The surface this nanobody covers on its target, a Nudix hydrolase domain-containing protein, is made up of several strands, the loops around them and a few helix residues. Structures and outcomes alike come from a structural model, so take them as likely predictions that no experiment has checked.

Target sequence: MSDSQPQEVVAQPRTAAGVLFFDEDDRVLLVKPTYKPGWEIPGGYLHAGETPSEGAAREVKEELGITPPIGRLLVADWAPHPTEGDKLLFVFDGGVLPAHELDRIAVDQVEVGGYAFHTTAQLDELLIPRLARRVDAACAARTRSETVYLEHGATRP

Starting nanobody: EVQLVESGGGLVQAGGSLRLSCAASGFTFSLNIMGWYRQAPGKQRVVVASINAGGSTHYANSVKGRFTISRDNAKNTVYLQMNSLKPEDTAVYYCARLSDGDGARRPSWGQGTQVTVSS

This is the structural model for those sequences.
């Protein structure tokens, strides 16, 4: 008598990558979507076949019109979304954005209507809570020269 | 697969009204930001109005007081009521599914419906 095993469902997360850029005062570059009042960081979902760093660079080019170097990984965040399902999000260090790159920024005006640098103290006011936690953790990781793992924007105890 | 199908466009005289509809499928409609954009000939596509899952709305300054976005989650449909139409409102109007996720922006677009306002 033989038994059959049920098929297992495995996680297939959507994967996204974002980038933190800074000014000389360690303020963080945020982008302003055209369709809602909140702010976000540059980034988006990966296309099939992209690595997270490749996707990050593509999104920066699409949203800001520039191709600066993308540095090391600061955060990997496992953060499932109620409507989008399982998600894995990467945040890379874009470093201090030099003046010649700032002068070349051209937002696309369809999805992103503007950008500005903000202090980390403003993040809770400007970003949704788990994005604010993710960016705060990324900034702290950058200061410590670390890469951190998060769940829902928070470190595990 | 995400599908967005606009309807209700047409030719209307200045001062008139139209109501656009967008039937949505392929995603959990009630939990997503929905929006309307428009693109006039030779110009960039721009936001007109958006409505989030909780019903909060956002409007471009050029349409405030004249246009109203609404949603019917039971019918998976978003609407744009356009009153006091002006020739400057002439454009292709696009329905959009917009992301409220974690800095990941992935809009889905409909095919558009033409609105023409004659003087």
């Amino acid at each position: 008598m033989s038994d059959s095993q049920p098929q297992e469902v495995v996680a297939q997360p959507r994967t996204a990558a974002g980038v933190l850029f800074f000014d000389e005062d360690d303020r963080v570059l945020l982008v302003k979507p055209t369709y809602k009042p909140g702010w976000e960081i540059p980034g988006g979902y990966l296309h099939a076949g992209e690595t997270p760093s490749e996707g990050a660079a593509r999104e920066v080019k699409e949203e800001l019109g520039i191709t600066p170097p993308i540095g090391r990984l600061l955060v990997a965040d496992w953060a499932p979304h109620p409507t989008e399902g399982d998600k894995l999000l990467f945040v890379f260090d874009g470093g201090v954005l030099p003046a010649h790159e700032l002068d070349r920024i051209a937002v696309d005006q369809v999805e992103v209507g503007g950008y500005a640098f903000h202090t980390t103290a403003q993040l809770d006011e400007l970003l949704i809570p788990r994005l604010a936690r993710r960016v705060d953790a990324a900034c702290a990781a950058r200061t410590r020269s670390e890469t951190v793992y998060l769940e829902h924007g928070a470190t595990r105890p | 697969e995400v599908q967005l199908v606009e309807s209700g466009g047409g030719l209307v005289q200045a001062g008139g009204s139209l109501r656009l509809s967008c039937a949505a499928s392929g995603f959990t409609f009630s939990l997503n930001i929905m929006g309307w954009y428009r693109q006039a000939p030779g110009k960039q596509r721009v936001v007109v109005a958006s409505i989030n899952a909780g019903g909060s709305t956002h409007y471009a300054n050029s349409v405030k007081g004249r246009f109203t976005i609404s949603r019917d989650n039971a019918k998976n449909t978003v609407y744009l009521q356009m009153n006091s139409l002006k020739p400057e409102d002439t454009a292709v109007y696009y329905c959009a599914r917009l992301s409220d996720g974690d800095g990941a922006r992935r809009p889905s677009w409909g095919q558009g419906t033409q609105v023409t306002v004659s003087s």

Numbering runs sequentially along each chain, without an antibody scheme. All mutations are in the binder, and each candidate is built on and compared with the baseline, the best design so far.

## Candidate 1: D100E

Asp100 in CDR3 only grazes target Lys36. Lengthening it to glutamate is predicted to be tolerated, and the starting design remains the baseline. Glu100 brushes target Lys36 and His81, and binder Arg105 picks up packing against target Tyr35, but the longer acid apparently finds no firm partner.

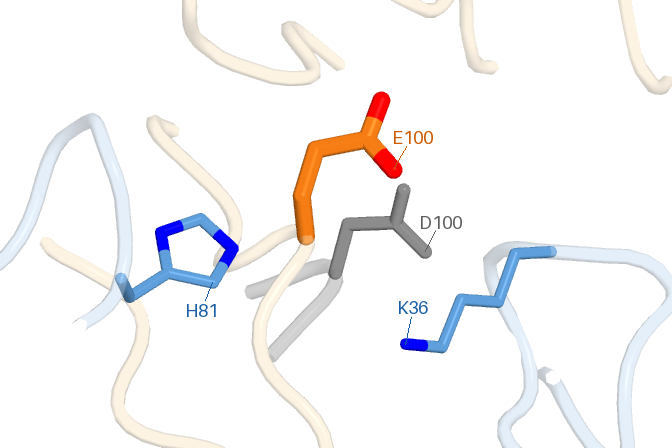
D100E, with the old side chain in gray, the new one in orange and target Lys36 and His81 in blue. Here and below, any dashes link polar atoms that lie close in one sampled model; only those that persist from model to model count as bonds in the text.

## Candidate 2: R97Q and A104I

In CDR3, Arg97 has no consistent target contact, while Ala104 rests against target Tyr45. Mutating both leaves predicted binding about level, so neither change is kept. Ile104 packs against a different patch, including target Val31, Pro33 and Val112, and forms a backbone hydrogen bond with Gly43. Binder Asp102 loses its packing on target Arg130, so gains and losses may cancel.

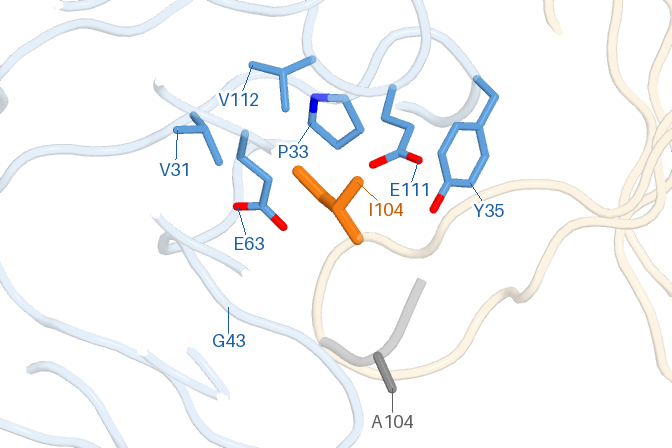
A104I near target Val31, Pro33, Gly43 and Val112, with the old binder overlaid on the new pose.

## Candidate 3: D100L and G101A

These CDR3 neighbors make only glancing contacts, Asp100 with target Lys36 and Gly101 with target Glu40, His81 and Lys87. The double mutant is a poorer predicted binder and is dropped. It cannot be placed reliably on the target. The loop may need glycine's flexibility or an acid at position 100, but the pair doesn't separate those explanations.

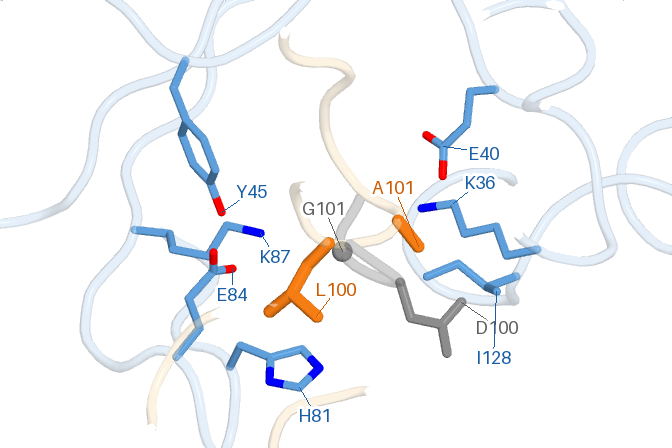
D100L and G101A, with target residues including Lys36, Glu40, His81 and Lys87.

## Candidate 4: R106F

Arg106 in CDR3 has no steady partner in the starting complex. Phenylalanine here is predicted to be neutral, and the baseline stays. The ring does lie against target Tyr45 and His47, a reminder that an added contact need not bring an improvement.

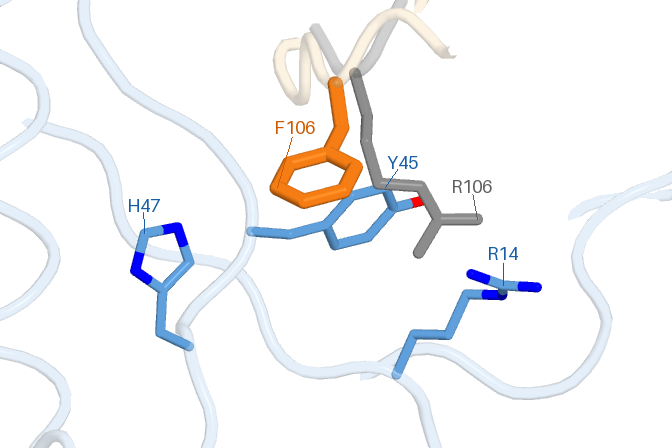
R106F beside target Arg14, Tyr45 and His47.

## Candidate 5: P107F

Pro107, late in CDR3, packs against target Glu111. With phenylalanine there, the design is a better predicted binder and becomes the baseline. Phe107 keeps that contact and also reaches target Tyr35, which binder Val47 and Leu98 already touch in the starting design. Enclosing this aromatic side chain more fully probably explains the gain.

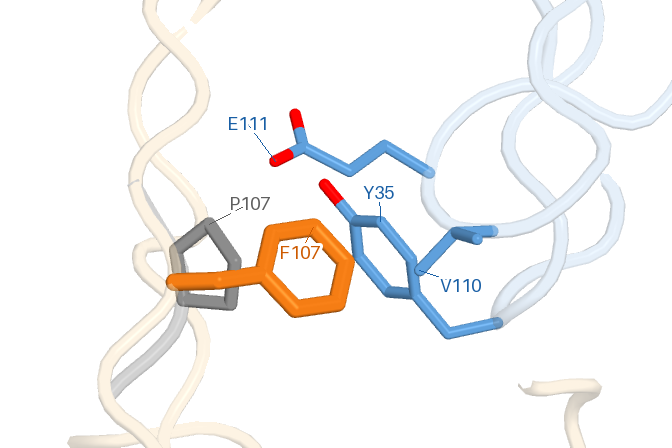
P107F with target Tyr35, Val110 and Glu111.

## Candidate 6: S50Y and R105W

Ser50 in CDR2 sits against target Tyr35 and hydrogen-bonds to its backbone. Arg105 in CDR3 forms salt bridges with target Glu40 and Glu63 and hydrogen bonds to the backbone of Ile41 and Gly43. Making both aromatic is predicted to be severely damaging, and the pair is discarded. No dependable binding geometry emerges. Tryptophan cannot replace the salt bridges and tyrosine may crowd the target loop, so either or both could be responsible.

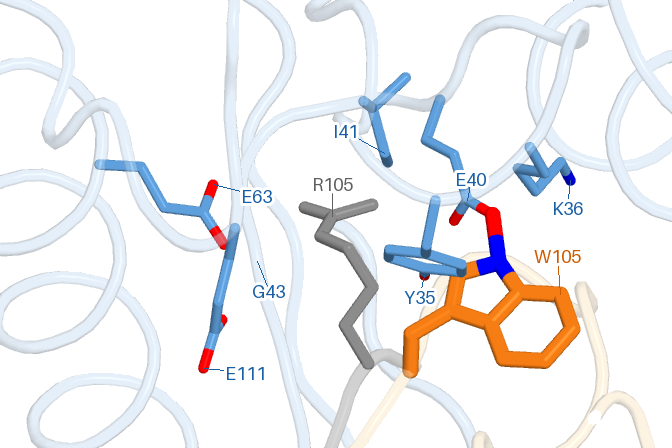
R105W, with target residues including Glu40, Ile41, Gly43 and Glu63.

## Candidate 7: H58F

His58 in CDR2 hydrogen-bonds to the backbone of target Thr34 and leans on Tyr35. Predicted binding hardly moves with phenylalanine, so histidine stays. Phe58 contacts target Tyr35 and Lys36 but gives up the hydrogen bond, and binder Tyr37 loses packing against target Val110. It looks like an even trade.

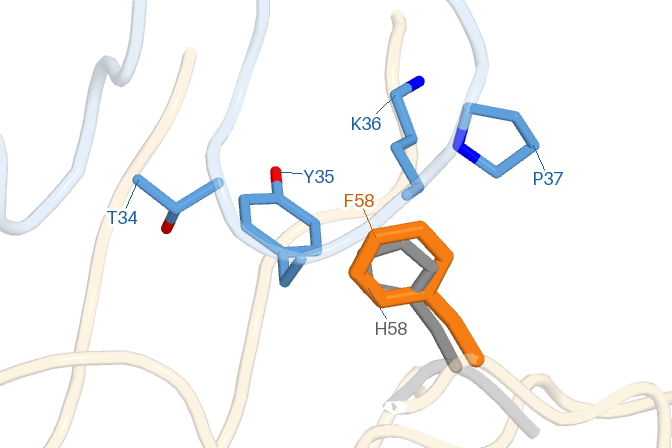
H58F alongside target Thr34, Tyr35, Lys36 and Pro37.

## Candidate 8: G103L

Gly103 in CDR3 lightly brushes target Gly43, Gly44 and Leu131. Leucine is predicted to be tolerated, without a clear gain, and the baseline is unchanged. Leu103 reaches target Ala16, Ala17, Gly18, Ile41 and Leu89, and its backbone hydrogen-bonds to that of Gly44. There seems to be a hydrophobic pocket here, though the contacts don't explain why filling it makes so little difference.

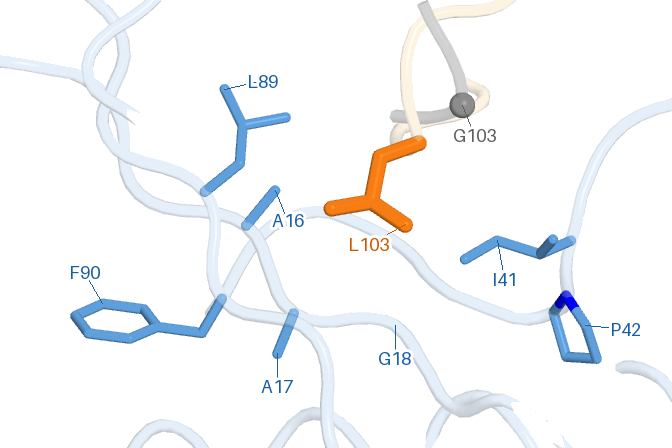
G103L among target residues including Ala16, Ala17, Ile41 and Leu89.

## Candidate 9: D102M and R106L

Asp102 in CDR3 forms salt bridges with target Lys87, Arg130 and Arg134. In the current baseline, binder Arg106 lies on target Tyr45, near the like-charged Arg14. Replacing both gives a poorer predicted binder, which is set aside.

The pose shifts, putting Met102 against target Ala16 and Leu89 and Leu106 against target Glu111. Binder Arg105 also loses its salt bridge to target Glu40. Lost charge pairing is a plausible cause, although neither mutation is tested alone.

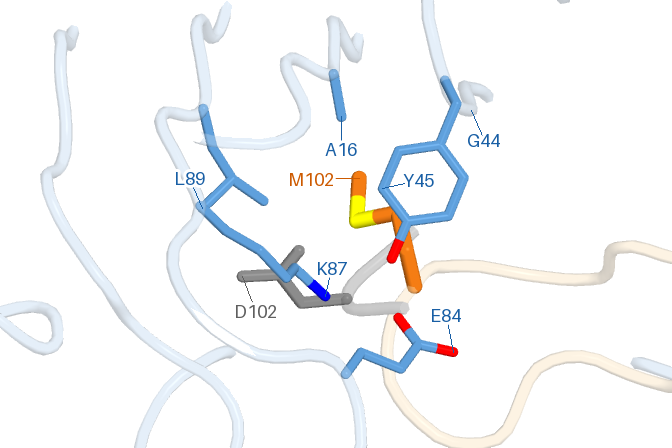
D102M near target Ala16, Lys87 and Leu89, with the old binder overlaid on the new pose.

## Candidate 10: N32S

Asn32 in CDR1 makes no lasting contact with the target. The change to serine is predicted to be neutral and is not carried forward. Ser32 finds no partner either, which is probably why the swap matters so little.

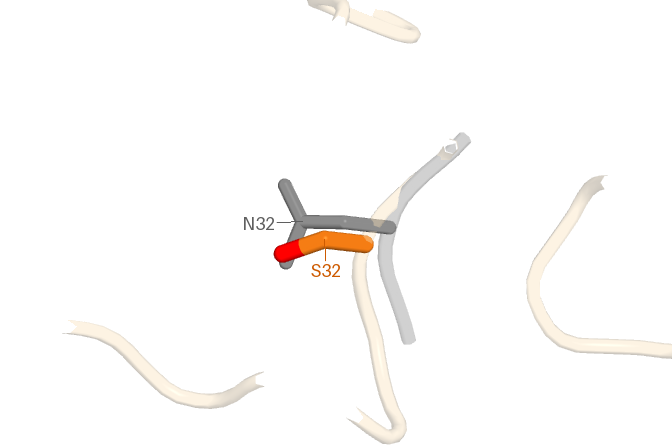
N32S, with no target residue near enough to draw.

## Candidate 11: S50M

This mutation replaces Ser50, the CDR2 residue bonded to the backbone of target Tyr35. The result is a far poorer predicted binder, and serine is retained. The model finds no convincing placement for the mutant. Methionine, like the tyrosine tried earlier, is much larger than serine, suggesting that this spot needs a small hydrogen-bonding side chain.

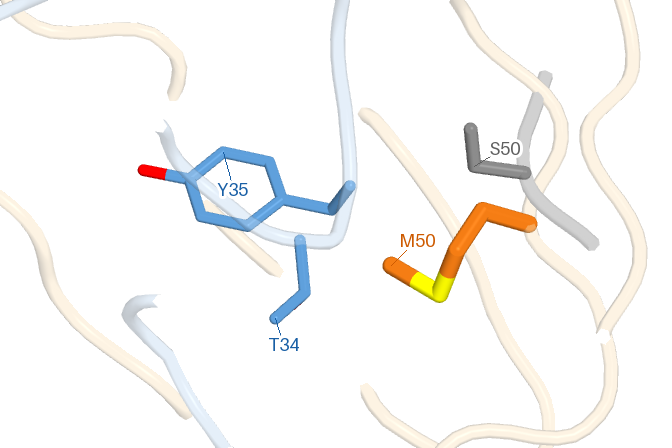
S50M with target Thr34 and Tyr35.

## Candidate 12: D102E

Here Asp102, the CDR3 partner of target Lys87, Arg130 and Arg134, grows by one methylene. That is predicted to be damaging, so the baseline holds. Glu102 still pairs with both target arginines, but loses the Lys87 salt bridge and the backbone hydrogen bond to Arg134. Charge alone seems insufficient, with the shorter aspartate better placed to serve the whole basic cluster.

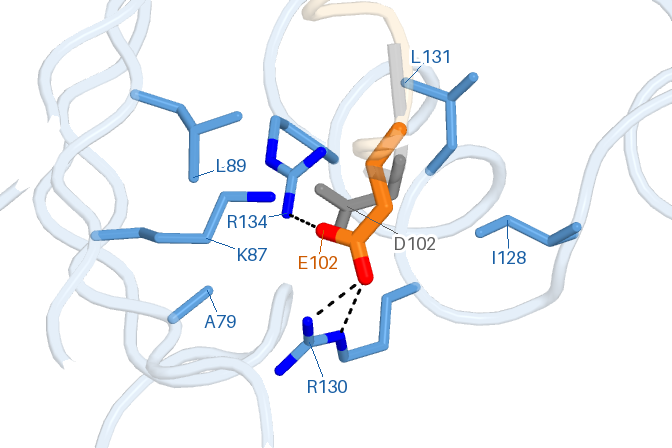
D102E, with target residues including Lys87, Ile128, Arg130 and Arg134.

## Candidate 13: S99L and F107N

In the baseline's CDR3, Ser99 hydrogen-bonds to target Glu84, and Phe107 packs against target Tyr35 and Glu111. Together the mutations are predicted to be very damaging, and both are dropped. Leu99 touches target Tyr45 and bonds through its backbone to Tyr35, while Asn107 contacts only target Glu111. These contacts apparently fail to replace the Glu84 bond and the aromatic packing, though each mutation's share is unknown.

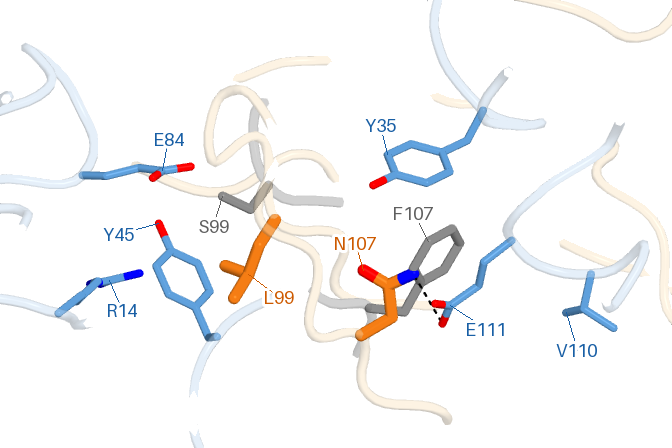
S99L and F107N, with target residues including Tyr35, Tyr45, Glu84 and Glu111.

## Candidate 14: F107K

Lysine replaces the CDR3 ring that spans target Tyr35 and Glu111. This candidate is a poorer predicted binder, so Phe107 remains. Lys107 forms a salt bridge with target Glu111 but no longer packs against Tyr35. Proline and asparagine also miss that tyrosine, which supports the idea that reaching it is what matters here.

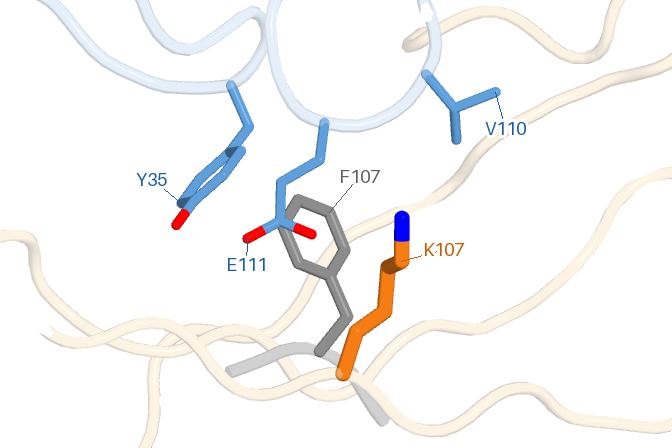
F107K beside target Tyr35, Val110 and Glu111.

## Candidate 15: H58Y and L98I

His58 in CDR2 and Leu98 in CDR3 both touch target Tyr35, and the histidine also bonds to the backbone of target Thr34. The combination is predicted to be advantageous, and both mutations join the baseline.

Tyr58 lies along target Tyr35, Lys36 and Pro37, while Ile98 keeps its Tyr35 contact. Binder Asp100 now packs against and hydrogen-bonds to that same tyrosine, and binder Ala104 gains contact with target Gly44. A closer fit around the target loop is the likely benefit, but neither mutation can be credited alone.

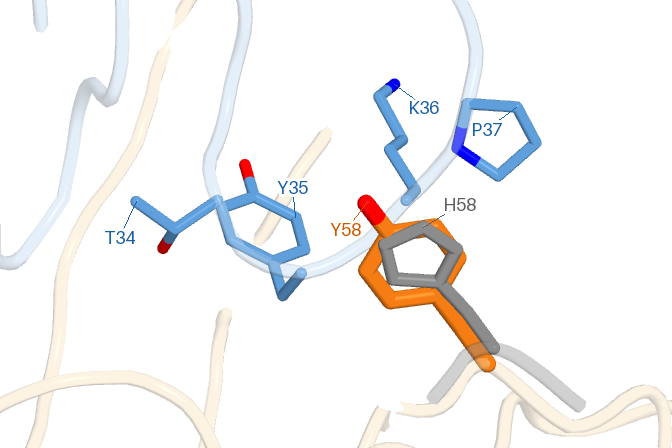
H58Y with target Thr34, Tyr35, Lys36 and Pro37.

## Candidate 16: D102L

Leucine is similar in shape to Asp102, but lacks the charge that pairs this CDR3 residue with target Lys87, Arg130 and Arg134. The swap yields a poorer predicted binder and is not kept. Leu102 preserves packing against target Arg130 and the backbone hydrogen bond to Arg134, which points to the missing salt bridges as the cost.

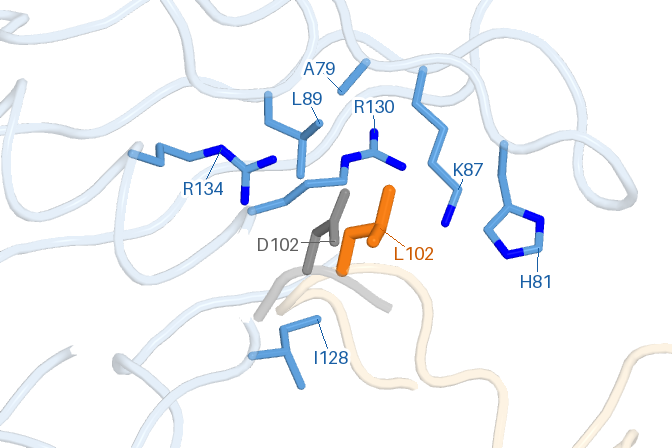
D102L near target residues including Lys87, Arg130 and Arg134.

## Candidate 17: G103L

The mutation from candidate 8 returns on a baseline carrying Tyr58 and Ile98, where Gly103 just skims target Glu40, Ile41, Gly43, Gly44 and Leu131. This time it is predicted to be advantageous and is adopted.

Leu103 nestles against target Ala16, Ala17, Ile41, Leu89 and Val91, again pairing its backbone with Gly44. Binder Asp102 gains packing on target Leu89 but loses its backbone bond to Arg134. Burying nonpolar surface probably helps, yet similar contacts brought no gain before. The benefit may depend on the surrounding sequence in a way the contacts don't settle.

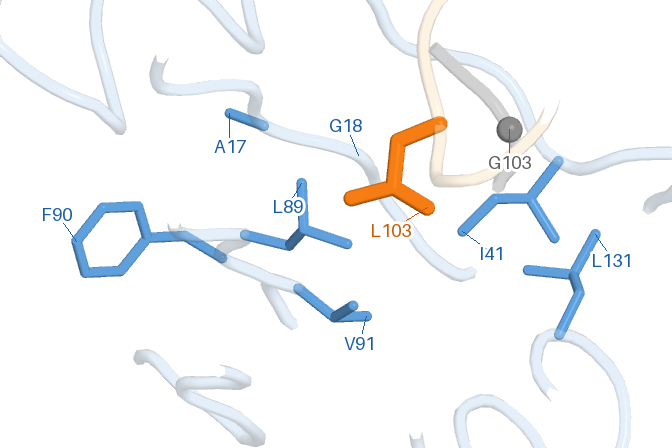
G103L among target residues including Ala17, Ile41, Leu89 and Val91.

## Candidate 18: Y58H and L103I

Tyr58 in CDR2 covers target Tyr35, Lys36 and Pro37, while Leu103 in CDR3 occupies the nonpolar pocket. Changing both is predicted to be tolerated, leaving the baseline in place. His58 packs only against target Pro37, and Ile103 touches target Ile41, Gly43 and Leu89, with a backbone hydrogen bond to Glu40. Both positions may allow some latitude, although opposing effects could be hidden in the pair.

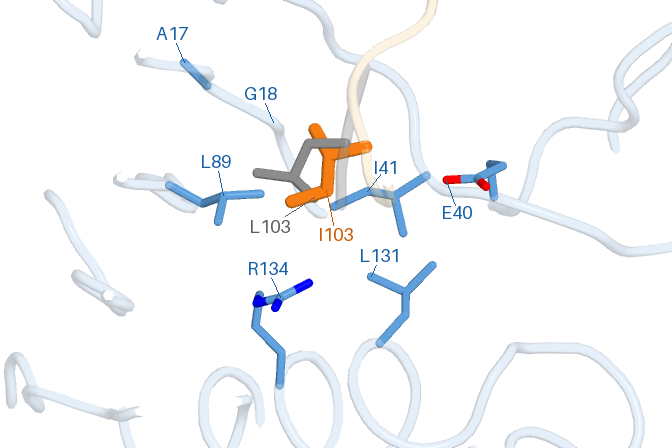
L103I, with target residues including Glu40, Ile41 and Leu89.

## What the target wants

The best design is candidate 17, which carries H58Y, L98I, G103L and P107F. It is a far better predicted binder than the starting nanobody, and its interface is modelled with confidence.

Final sequence: EVQLVESGGGLVQAGGSLRLSCAASGFTFSLNIMGWYRQAPGKQRVVVASINAGGSTYYANSVKGRFTISRDNAKNTVYLQMNSLKPEDTAVYYCARISDGDLARRFSWGQGTQVTVSS

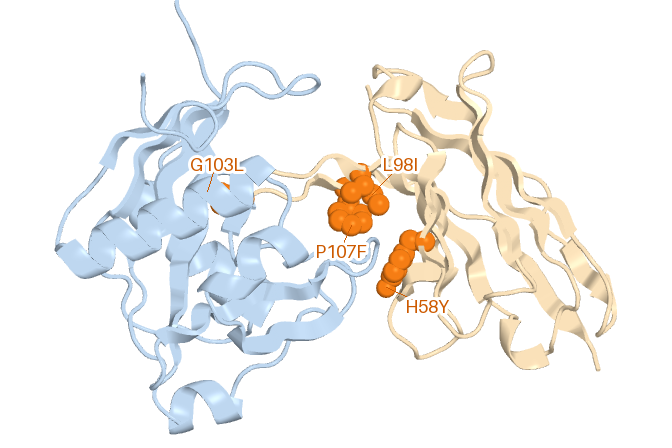
The whole final complex, with the target in pale blue, the binder in pale orange and side chains that differ from the start as orange spheres.

The predictions favor a binder that surrounds target Tyr35 and its loop. Binder Ile33, Tyr58, Ile98, Asp100 and Phe107 all pack there, with the clearest evidence for an aromatic ring at position 107. Binder Ser50 supplies a small hydrogen-bonding side chain against the loop's backbone. Framework Tyr37 and Val47 meet target Thr34, and framework Trp109 meets target Val110, though none of these is varied.

In CDR3, the predictions favor closely matched charges. Position 102 prefers aspartate for target Lys87, Arg130 and Arg134. Binder Arg105 complements target Glu40 and Glu63, although its contribution is never isolated. Between them, leucine at position 103 fills a hydrophobic pocket, with a benefit seen only alongside Tyr58 and Ile98, and isoleucine may serve too.

The changes to avoid, on these predictions, are bulk at binder position 50, a longer or uncharged side chain at 102, and a polar replacement for the ring at 107, even one that offers a salt bridge.